# Side-chain replacements in a nanobody against ribosomal protein bS6

The target is the small ribosomal subunit protein bS6 from Chloroflexota: MVAQRVRDYEMVIILSPEATEDELTGILDRVDGWITERGGEIKERDIWGLKRFAYPIKKFMEGNYSLTTFKIDVGMAQDLDRYLKSSEDILRALVVKL

The starting binder is a nanobody of 122 residues: QVQLQESGGGSVQPGGSLTLSCAASGYSISKYDMGWFRQAPGKENEGVAAIYSRSGSTTYADSVKGRFTISRDNAKDTVYLRMNSLKPEDTAIYYCASAFMSNLRDYIPLYWGQGTQVTVSS

The two are predicted to dock like this:
């Protein structure tokens, strides 16, 4: 039996400034669902709202920031990072082990 | 509302020392990774040092290891960069930032200071 390596993480997601509130929620819910479907646990979502960037991201000077804290297996966290970076509706994401 | 303000920059001869400070206002730094970044004329922004909020561990660019020390005082909401054995190559504008950081090259900045000039010349 292989022991689970569940750890605490946070992820920062930056979404289009042009997205509606419903679109923002839908994208964040999709990502949370990706985590829970793989045995993860969402602990807290903190919506920071629209913030200006220090430099342009995909030609935008601002974006919608959110912070989510969660638990997931270490291997799945690596898969999450790839999933986020391949998602066309996400401007920038970062997964950080806590 | 949130501000980071760097201070302690100046001119110094090679081999000299300076200590930079970064004071936060309207903001508690205790929950965030903090970093020092620099931009020399004609060069891109370079991560210099970071201190991680959860672990308290520090990381440094190879070019400054052994010479620079980052520290934080959460009671004063202040981050420091003690710079020893300064070289002309250290000449740059130094910026303090709060961020979410994986490393000095992979981070999302939240707030930046306005910068403080460090000049190392004879």
């Amino acid at each position: 039996m292989v022991a689970q390596r569940v750890r605490d993480y946070e992820m920062v997601i930056i979404l289009s400034p042009e997205a509606t509130e419903d679109e923002l929620t839908g994208i964040l819910d999709r990502v949370d669902g990706w985590i829970t479907e793989r045995g993860g646990e969402i602990k807290e979502r903190d919506i920071w709202g629209l913030k200006r960037f220090a430099y342009p991201i995909k030609k935008f000077m601002e974006g919608n920031y959110s912070l989510t804290t969660f638990k997931i297996d270490v291997g799945m966290a690596q898969d999450l990072d790839r999933y986020l970076k391949s998602s066309e509706d996400i401007l920038r994401a970062l997964v950080v082990k806590l | 509302q949130v501000q980071l303000q760097e201070s302690g920059g100046g001119s110094v001869q090679p081999g000299g020392s300076l200590t930079l400070s970064c004071a936060a206002s309207g903001y508690s730094i205790s929950k965030y990774d903090m970093g020092w970044f620099r931009q020399a004329p004609g060069k891109e922004n370079e991560g210099v040092a970071a201190i991680y909020s959860r672990s308290g561990s520090t990381t440094y660019a190879d070019s400054v290891k052994g010479r620079f020390t980052i520290s934080r005082d959460n009671a004063k909401d202040t981050v420091y960069l003690r710079m020893n054995s300064l070289k002309p190559e250290d000449t740059a504008i130094y910026y303090c930032a709060s961020a979410f950081m994986s490393n000095l090259r992979d981070y999302i900045p939240l707030y930046w200071g306005q910068g403080t000039q460090v000049t190392v010349s004879s």

Numbering is sequential along each chain and follows no antibody scheme. The structures and binding effects described here, however plausible, are only predictions.

The site spans the target's strands and nearby loops, where hydrophobic and aromatic residues such as V12, I14, W48, Y65, L67 and L94 lie alongside the charged E10, K51 and R92. The starting binder meets it mostly through CDR3, using F100, D106, Y107, I108 and L110. Binder Y32 in CDR1, R54 in CDR2 and W112 in the framework rest against target W48, L98 and A54, respectively.

Each design is made from the running best and compared with it, beginning with this starting sequence.

## I108W

The predicted effect of I108W on affinity is detrimental. The CDR3 isoleucine nestles among target V12, I14, Y65, R92 and L94, whereas the tryptophan variant cannot be placed reliably on the target. The double ring is probably too large for a space that suits a compact aliphatic group.

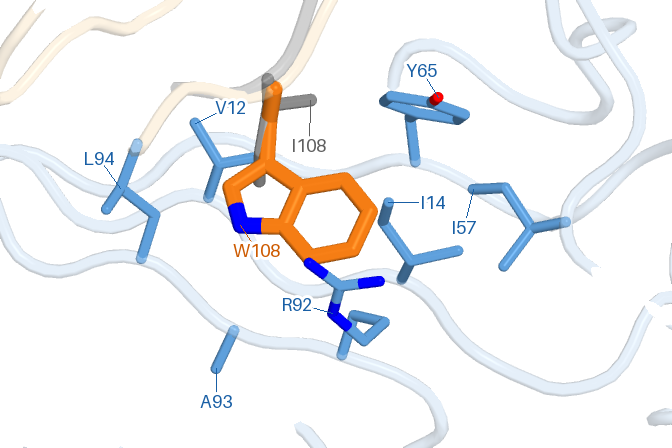
Binder I108W near target V12, I14, Y65, R92 and L94, with the old side chain in gray, the new one in orange and target residues in blue. In every panel, a dashed line is a polar contact in that particular model; the text goes by what most predictions agree on, which may be fewer bonds.

## M101L

The M101L variant's affinity is estimated to be close to that of the running best. Either side chain at this CDR3 position only grazes target L94 and V96, which may be why the exchange matters little. Binder D106 gains a salt bridge to target K85 without evident benefit, and the replacement is not kept.

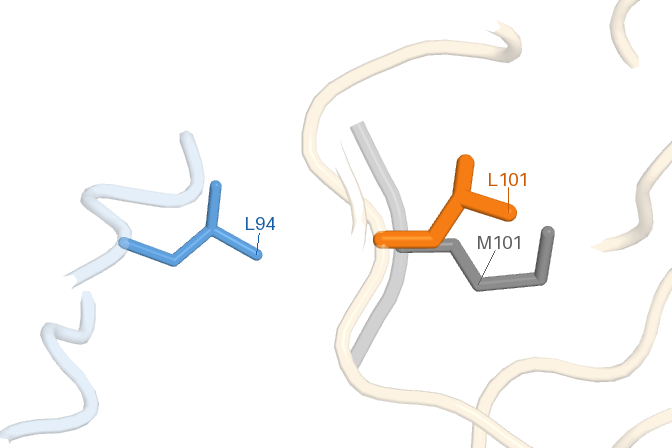
Binder M101L beside target L94.

## F100L and I108F

Together, F100L and I108F are expected to leave the nanobody less able to bind. Binder F100 lies against target E10, V12, W48 and L67, sharing V12 with binder I108, and the variant has no dependable bound arrangement. Removing one ring and adding another may spoil the fit despite preserving hydrophobicity, but neither replacement can be blamed alone.

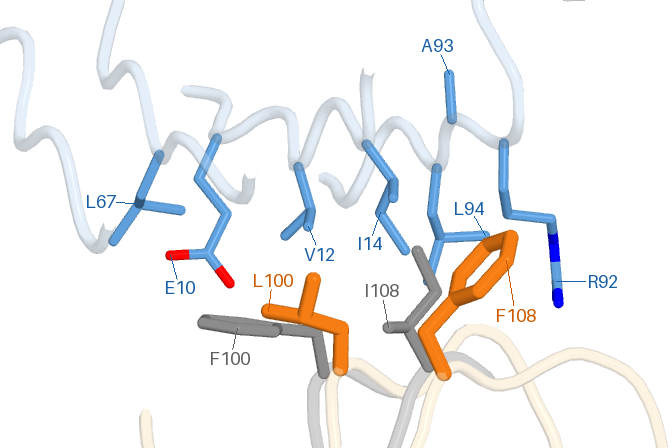
Binder F100L and I108F laid onto the earlier design's pose, near target E10, V12, I14, L67, R92 and L94.

## R54M and S102Y

With R54M and S102Y, computed affinity is lower than for the running best. Beforehand, binder R54 leans on target L98, and binder S102 in CDR3 skims target L94, V95 and V96. Afterward the binder's position is uncertain, so the contacts cannot show whether the lost charge or the added bulk is responsible.

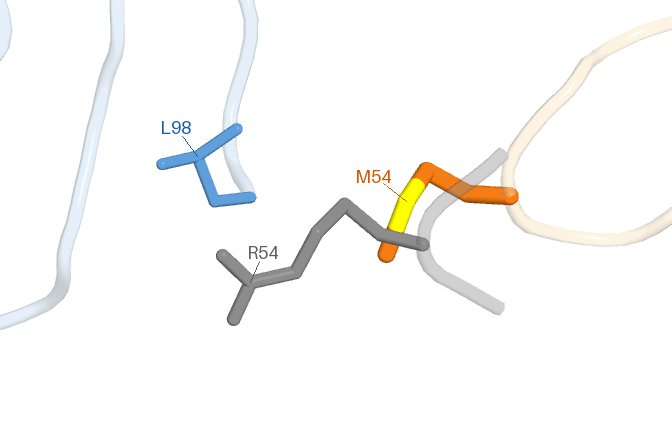
Binder R54M beside target L98.

## D106L

In the D106L variant, recognition of the target is predicted to be poorer than in the running best. The CDR3 aspartate forms a salt bridge with target R92. Leucine has a similar branched shape but no charge, and losing that pairing may explain why no well-defined complex emerges.

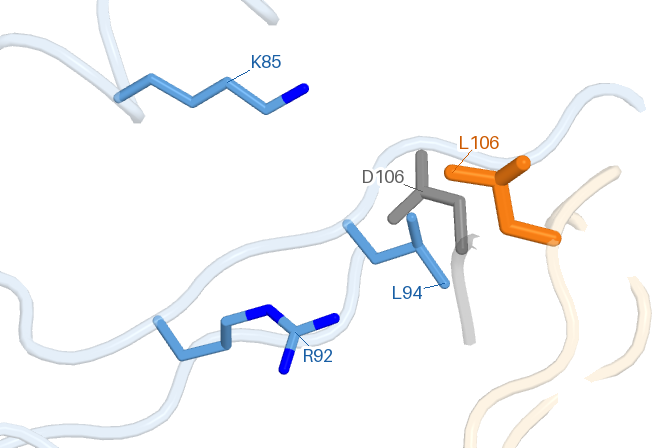
Binder D106L laid onto the earlier design's pose, with target K85, R92 and L94.

## S102Y and I108V

The combined effect of S102Y and I108V on modelled affinity is unfavorable, and the new contacts cannot be assigned with confidence. Valine may underfill the space that binder I108 occupies by target V12 and I14, or tyrosine may crowd the target strand around L94. S102Y has now appeared in two poorer designs, though never alone.

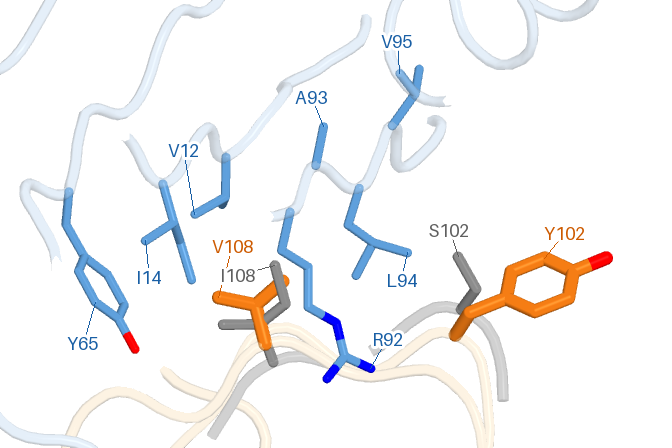
Binder S102Y and I108V near target V12, I14, Y65, R92, L94 and V95.

## Y111W

The Y111W variant's estimated affinity is about that of the running best. At this end of CDR3, both tyrosine and tryptophan merely brush target K51. The larger ring appears to find nothing more to hold, and the starting sequence remains the running best.

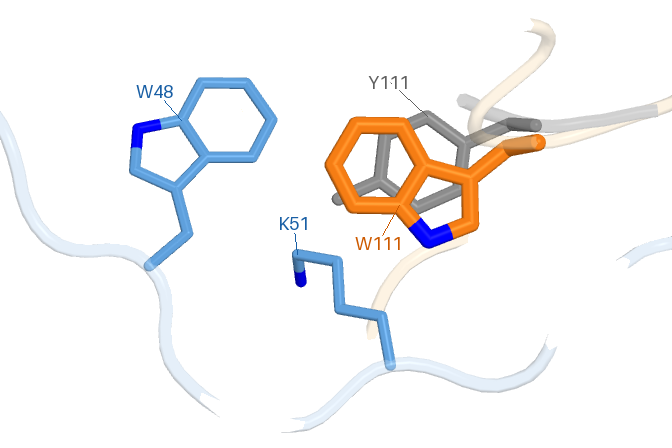
Binder Y111W near target W48 and K51.

## D106P

D106P is predicted to make the nanobody less able to bind the target. The variant has no clear placement, and proline cannot supply the aspartate's salt bridge to target R92. It also restricts the backbone, although the charge loss it shares with leucine is the simpler explanation.

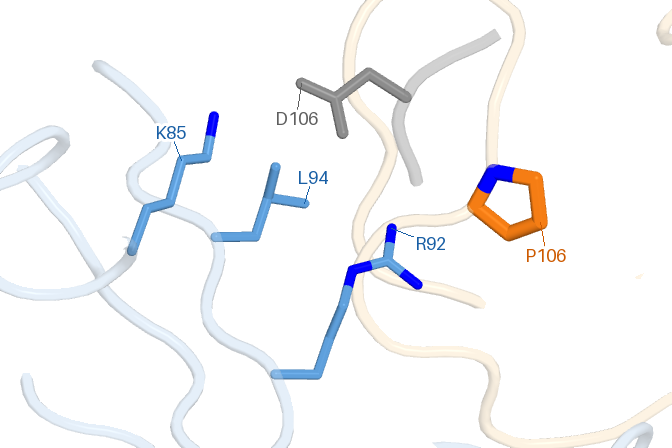
Binder D106P superimposed on the earlier design's pose, with target K85, R92 and L94.

## D106W

For D106W, predicted affinity falls below that of the running best. A large, neutral ring replaces the charged partner of target R92, and the bound geometry becomes uncertain. Aliphatic, cyclic and aromatic replacements all fare worse here, suggesting that hydrophobic surface is no substitute for the carboxylate.

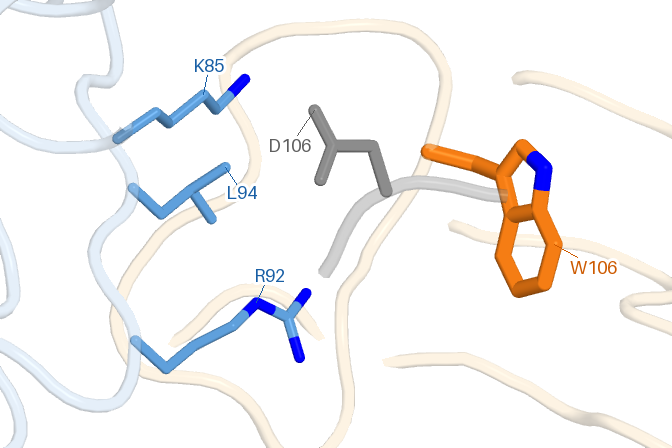
Binder D106W laid onto the earlier design's pose, beside target K85, R92 and L94.

## D106L and Y107A

With D106L and Y107A, modelled recognition is poorer than in the running best. Both original CDR3 residues engage target R92, one by a salt bridge and the other by a backbone hydrogen bond. The variant yields no trustworthy complex. Since D106L is unfavorable alone, this design says little about the alanine.

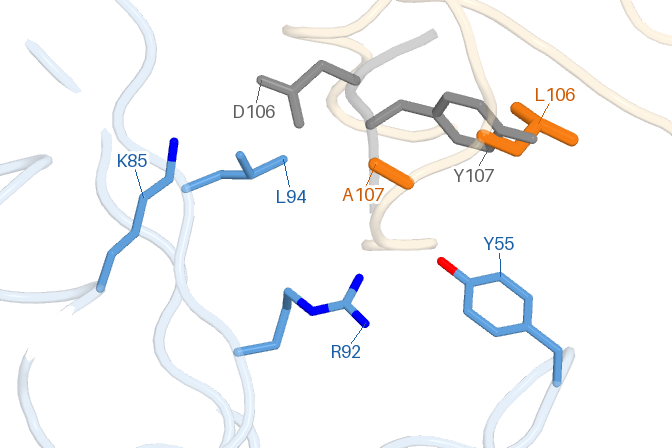
Binder D106L and Y107A near target Y55, K85, R92 and L94.

## A99V

The predicted effect of A99V on affinity is strongly beneficial, and this design becomes the running best. Neither alanine nor valine at this CDR3 position keeps a steady contact with the target. The change appears next door, where binder F100 leaves target W48 and gains target M11, L94 and V96. The branched valine plausibly adjusts the loop so that the ring sits more fully on the hydrophobic strands. A residue can thus shape an interface without being part of it.

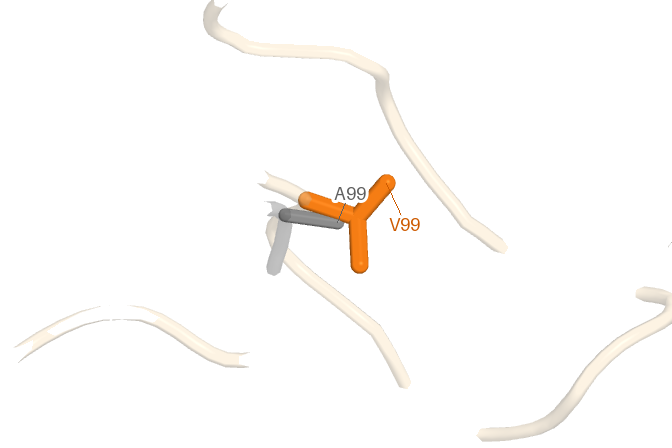
Binder A99V, with no target residue close enough to be drawn.

## M101Y

The M101Y variant's affinity is estimated to be far lower than that of the running best, which now carries A99V. Tyrosine, like methionine, makes only glancing contact with target L94 and V96, while binder S102 gains contact with L94. These contacts do not explain the large loss. Leucine was tolerated before A99V, so the bulky, rigid ring may be the difficulty.

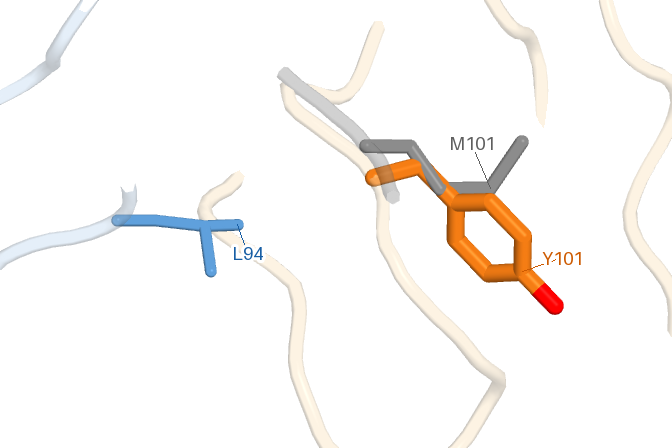
Binder M101Y beside target L94.

## Y111I

Y111I is expected to leave the nanobody about as able to bind, and is not kept. In the running best, binder Y111 lies against target W48, whereas isoleucine makes no lasting contact. Backbone hydrogen bonds from binder P109 to target Y65 and from binder L110 to target K51 also disappear. These interactions seem to contribute little overall.

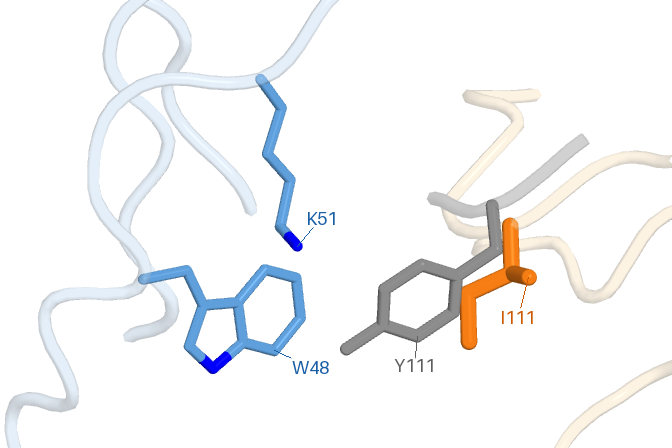
Binder Y111I near target W48 and K51.

## L110I

For L110I, computed affinity is higher than for the running best, and the replacement is carried forward with A99V. Both isomers at this CDR3 position press against target W48 and Y65. The backbone hydrogen bond to target K51 is lost, as is the contact of binder Y111 with target W48. The contacts offer no clear reason for the gain, though branching closer to the backbone may suit the loop or the aromatic surface.

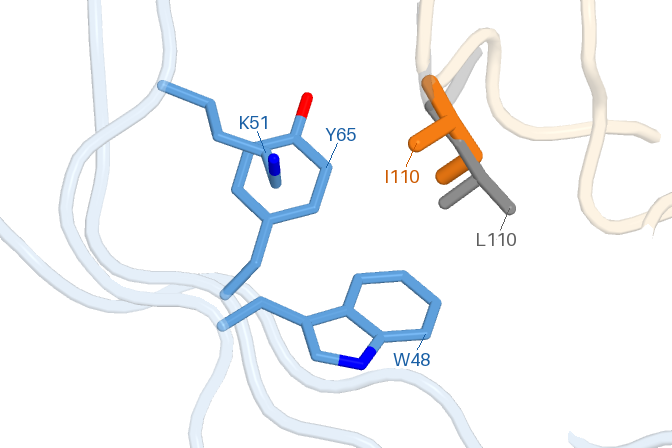
Binder L110I with target W48, K51 and Y65.

## I108L

In the I108L variant, predicted recognition is poorer than in the running best. Leucine touches the same target residues as isoleucine (V12, I14, R92 and L94), and binder S102 gains contact with target L94. Alongside the tryptophan result, this suggests that the position depends on exact shape as well as hydrophobicity.

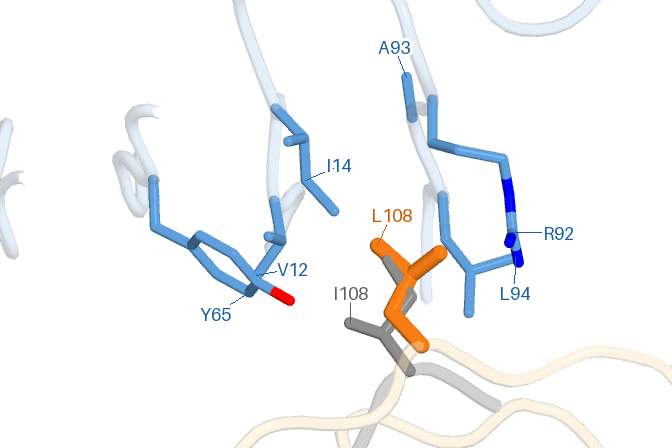
Binder I108L among target V12, I14, Y65, R92 and L94.

## Y107Q

The computed effect of Y107Q on affinity is strongly detrimental. Glutamine retains the backbone hydrogen bond to target R92, so that contact does not account for the drop. The tyrosine ring may instead support the conformation of CDR3 in a way that a flexible, polar side chain cannot.

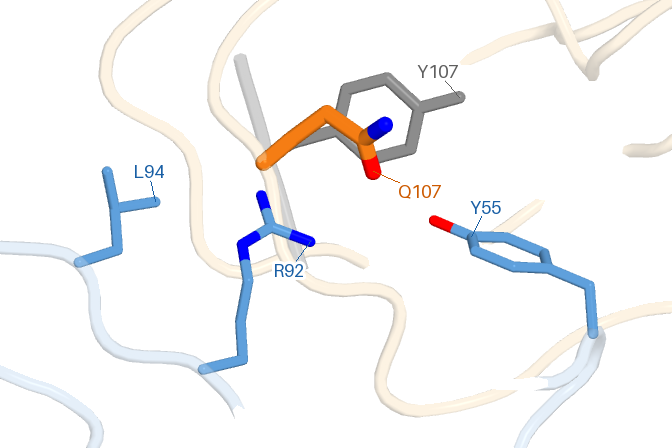
Binder Y107Q near target Y55, R92 and L94.

## S53Y and P109L

The affinity of the variant with S53Y and P109L is estimated to be higher than that of the running best, and both replacements are kept. Binder position 53, in CDR2, has no persistent target contact before or after. In CDR3, proline rests on target A54, while leucine lightly touches target A54, Y55 and Y65. Binder W112 also loses contact with target R52. These changes do not explain the improvement, and neither replacement can take the credit alone.

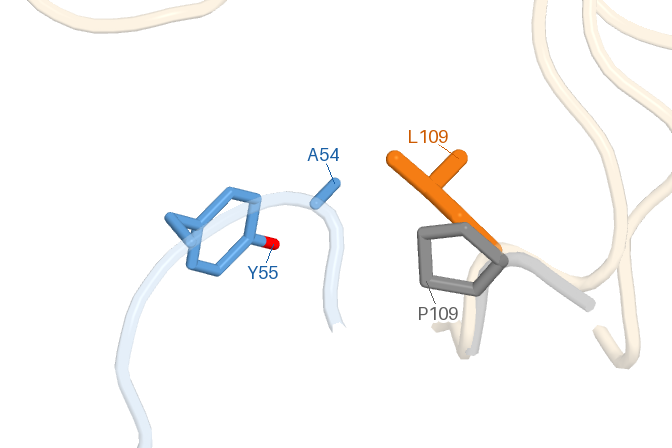
Binder P109L beside target A54 and Y55.

## L109V

L109V is predicted to leave the nanobody about as able to bind as the running best. Valine trades leucine's light contacts for a firmer one with target A54, and binder Y111 gains a hydrogen bond to target K51. Either aliphatic side chain seems acceptable beside this target loop, and leucine stays.

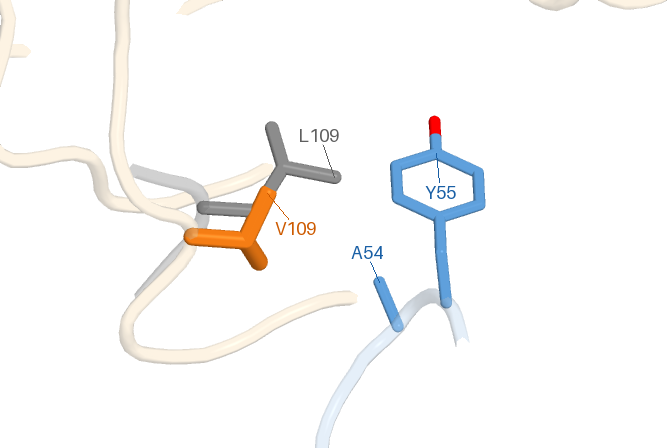
Binder L109V beside target A54 and Y55.

## The final design: S53Y, A99V, P109L and L110I

The best design overall has this sequence: QVQLQESGGGSVQPGGSLTLSCAASGYSISKYDMGWFRQAPGKENEGVAAIYYRSGSTTYADSVKGRFTISRDNAKDTVYLRMNSLKPEDTAIYYCASVFMSNLRDYILIYWGQGTQVTVSS

It is predicted to bind far better than the starting nanobody, and its interface is modelled with confidence.

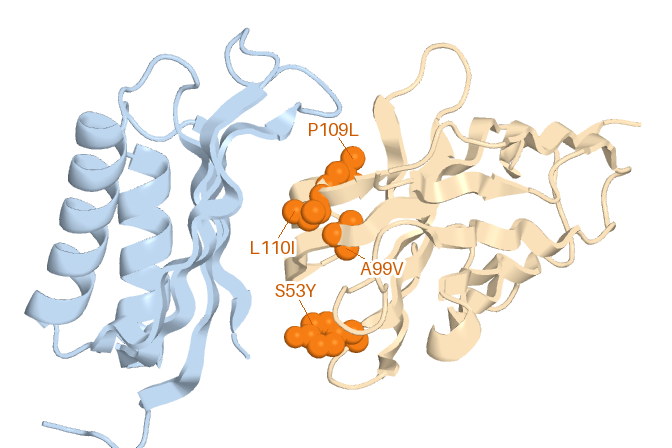
The whole final complex, with the target in pale blue, the binder in pale orange and the side chains that differ from the start as orange spheres.

## What this target wants from a binder

The predictions favor a CDR3 that fits closely against the target's hydrophobic strands. Binder F100 spreads its ring over target E10, M11, V12, L67, L94 and V96, apparently helped by valine at binder position 99. Isoleucine is preferred to leucine both at binder 108, against target V12, I14, R92 and L94, and at binder 110, against target W48.

Around this core, they favor aspartate at binder 106 to pair with target R92, and tyrosine at binder 107, even though its hydrogen bond to R92 runs through the backbone. In the final model, binder R54 forms a salt bridge with target E10 and touches L98, while binder W112 rests on target F53 and A54, though neither is tested alone. Binder Y53 and L109 are favored as a pair, with valine doing about as well at 109. Binder position 111 accepts aromatic or aliphatic side chains.

The predictions argue against hydrophobic replacements for binder D106, enlarging or reshaping I108, glutamine at 107 and tyrosine at 101. They also caution against pursuing extra contacts for their own sake, since an added salt bridge or hydrogen bond does not reliably raise predicted affinity for this target.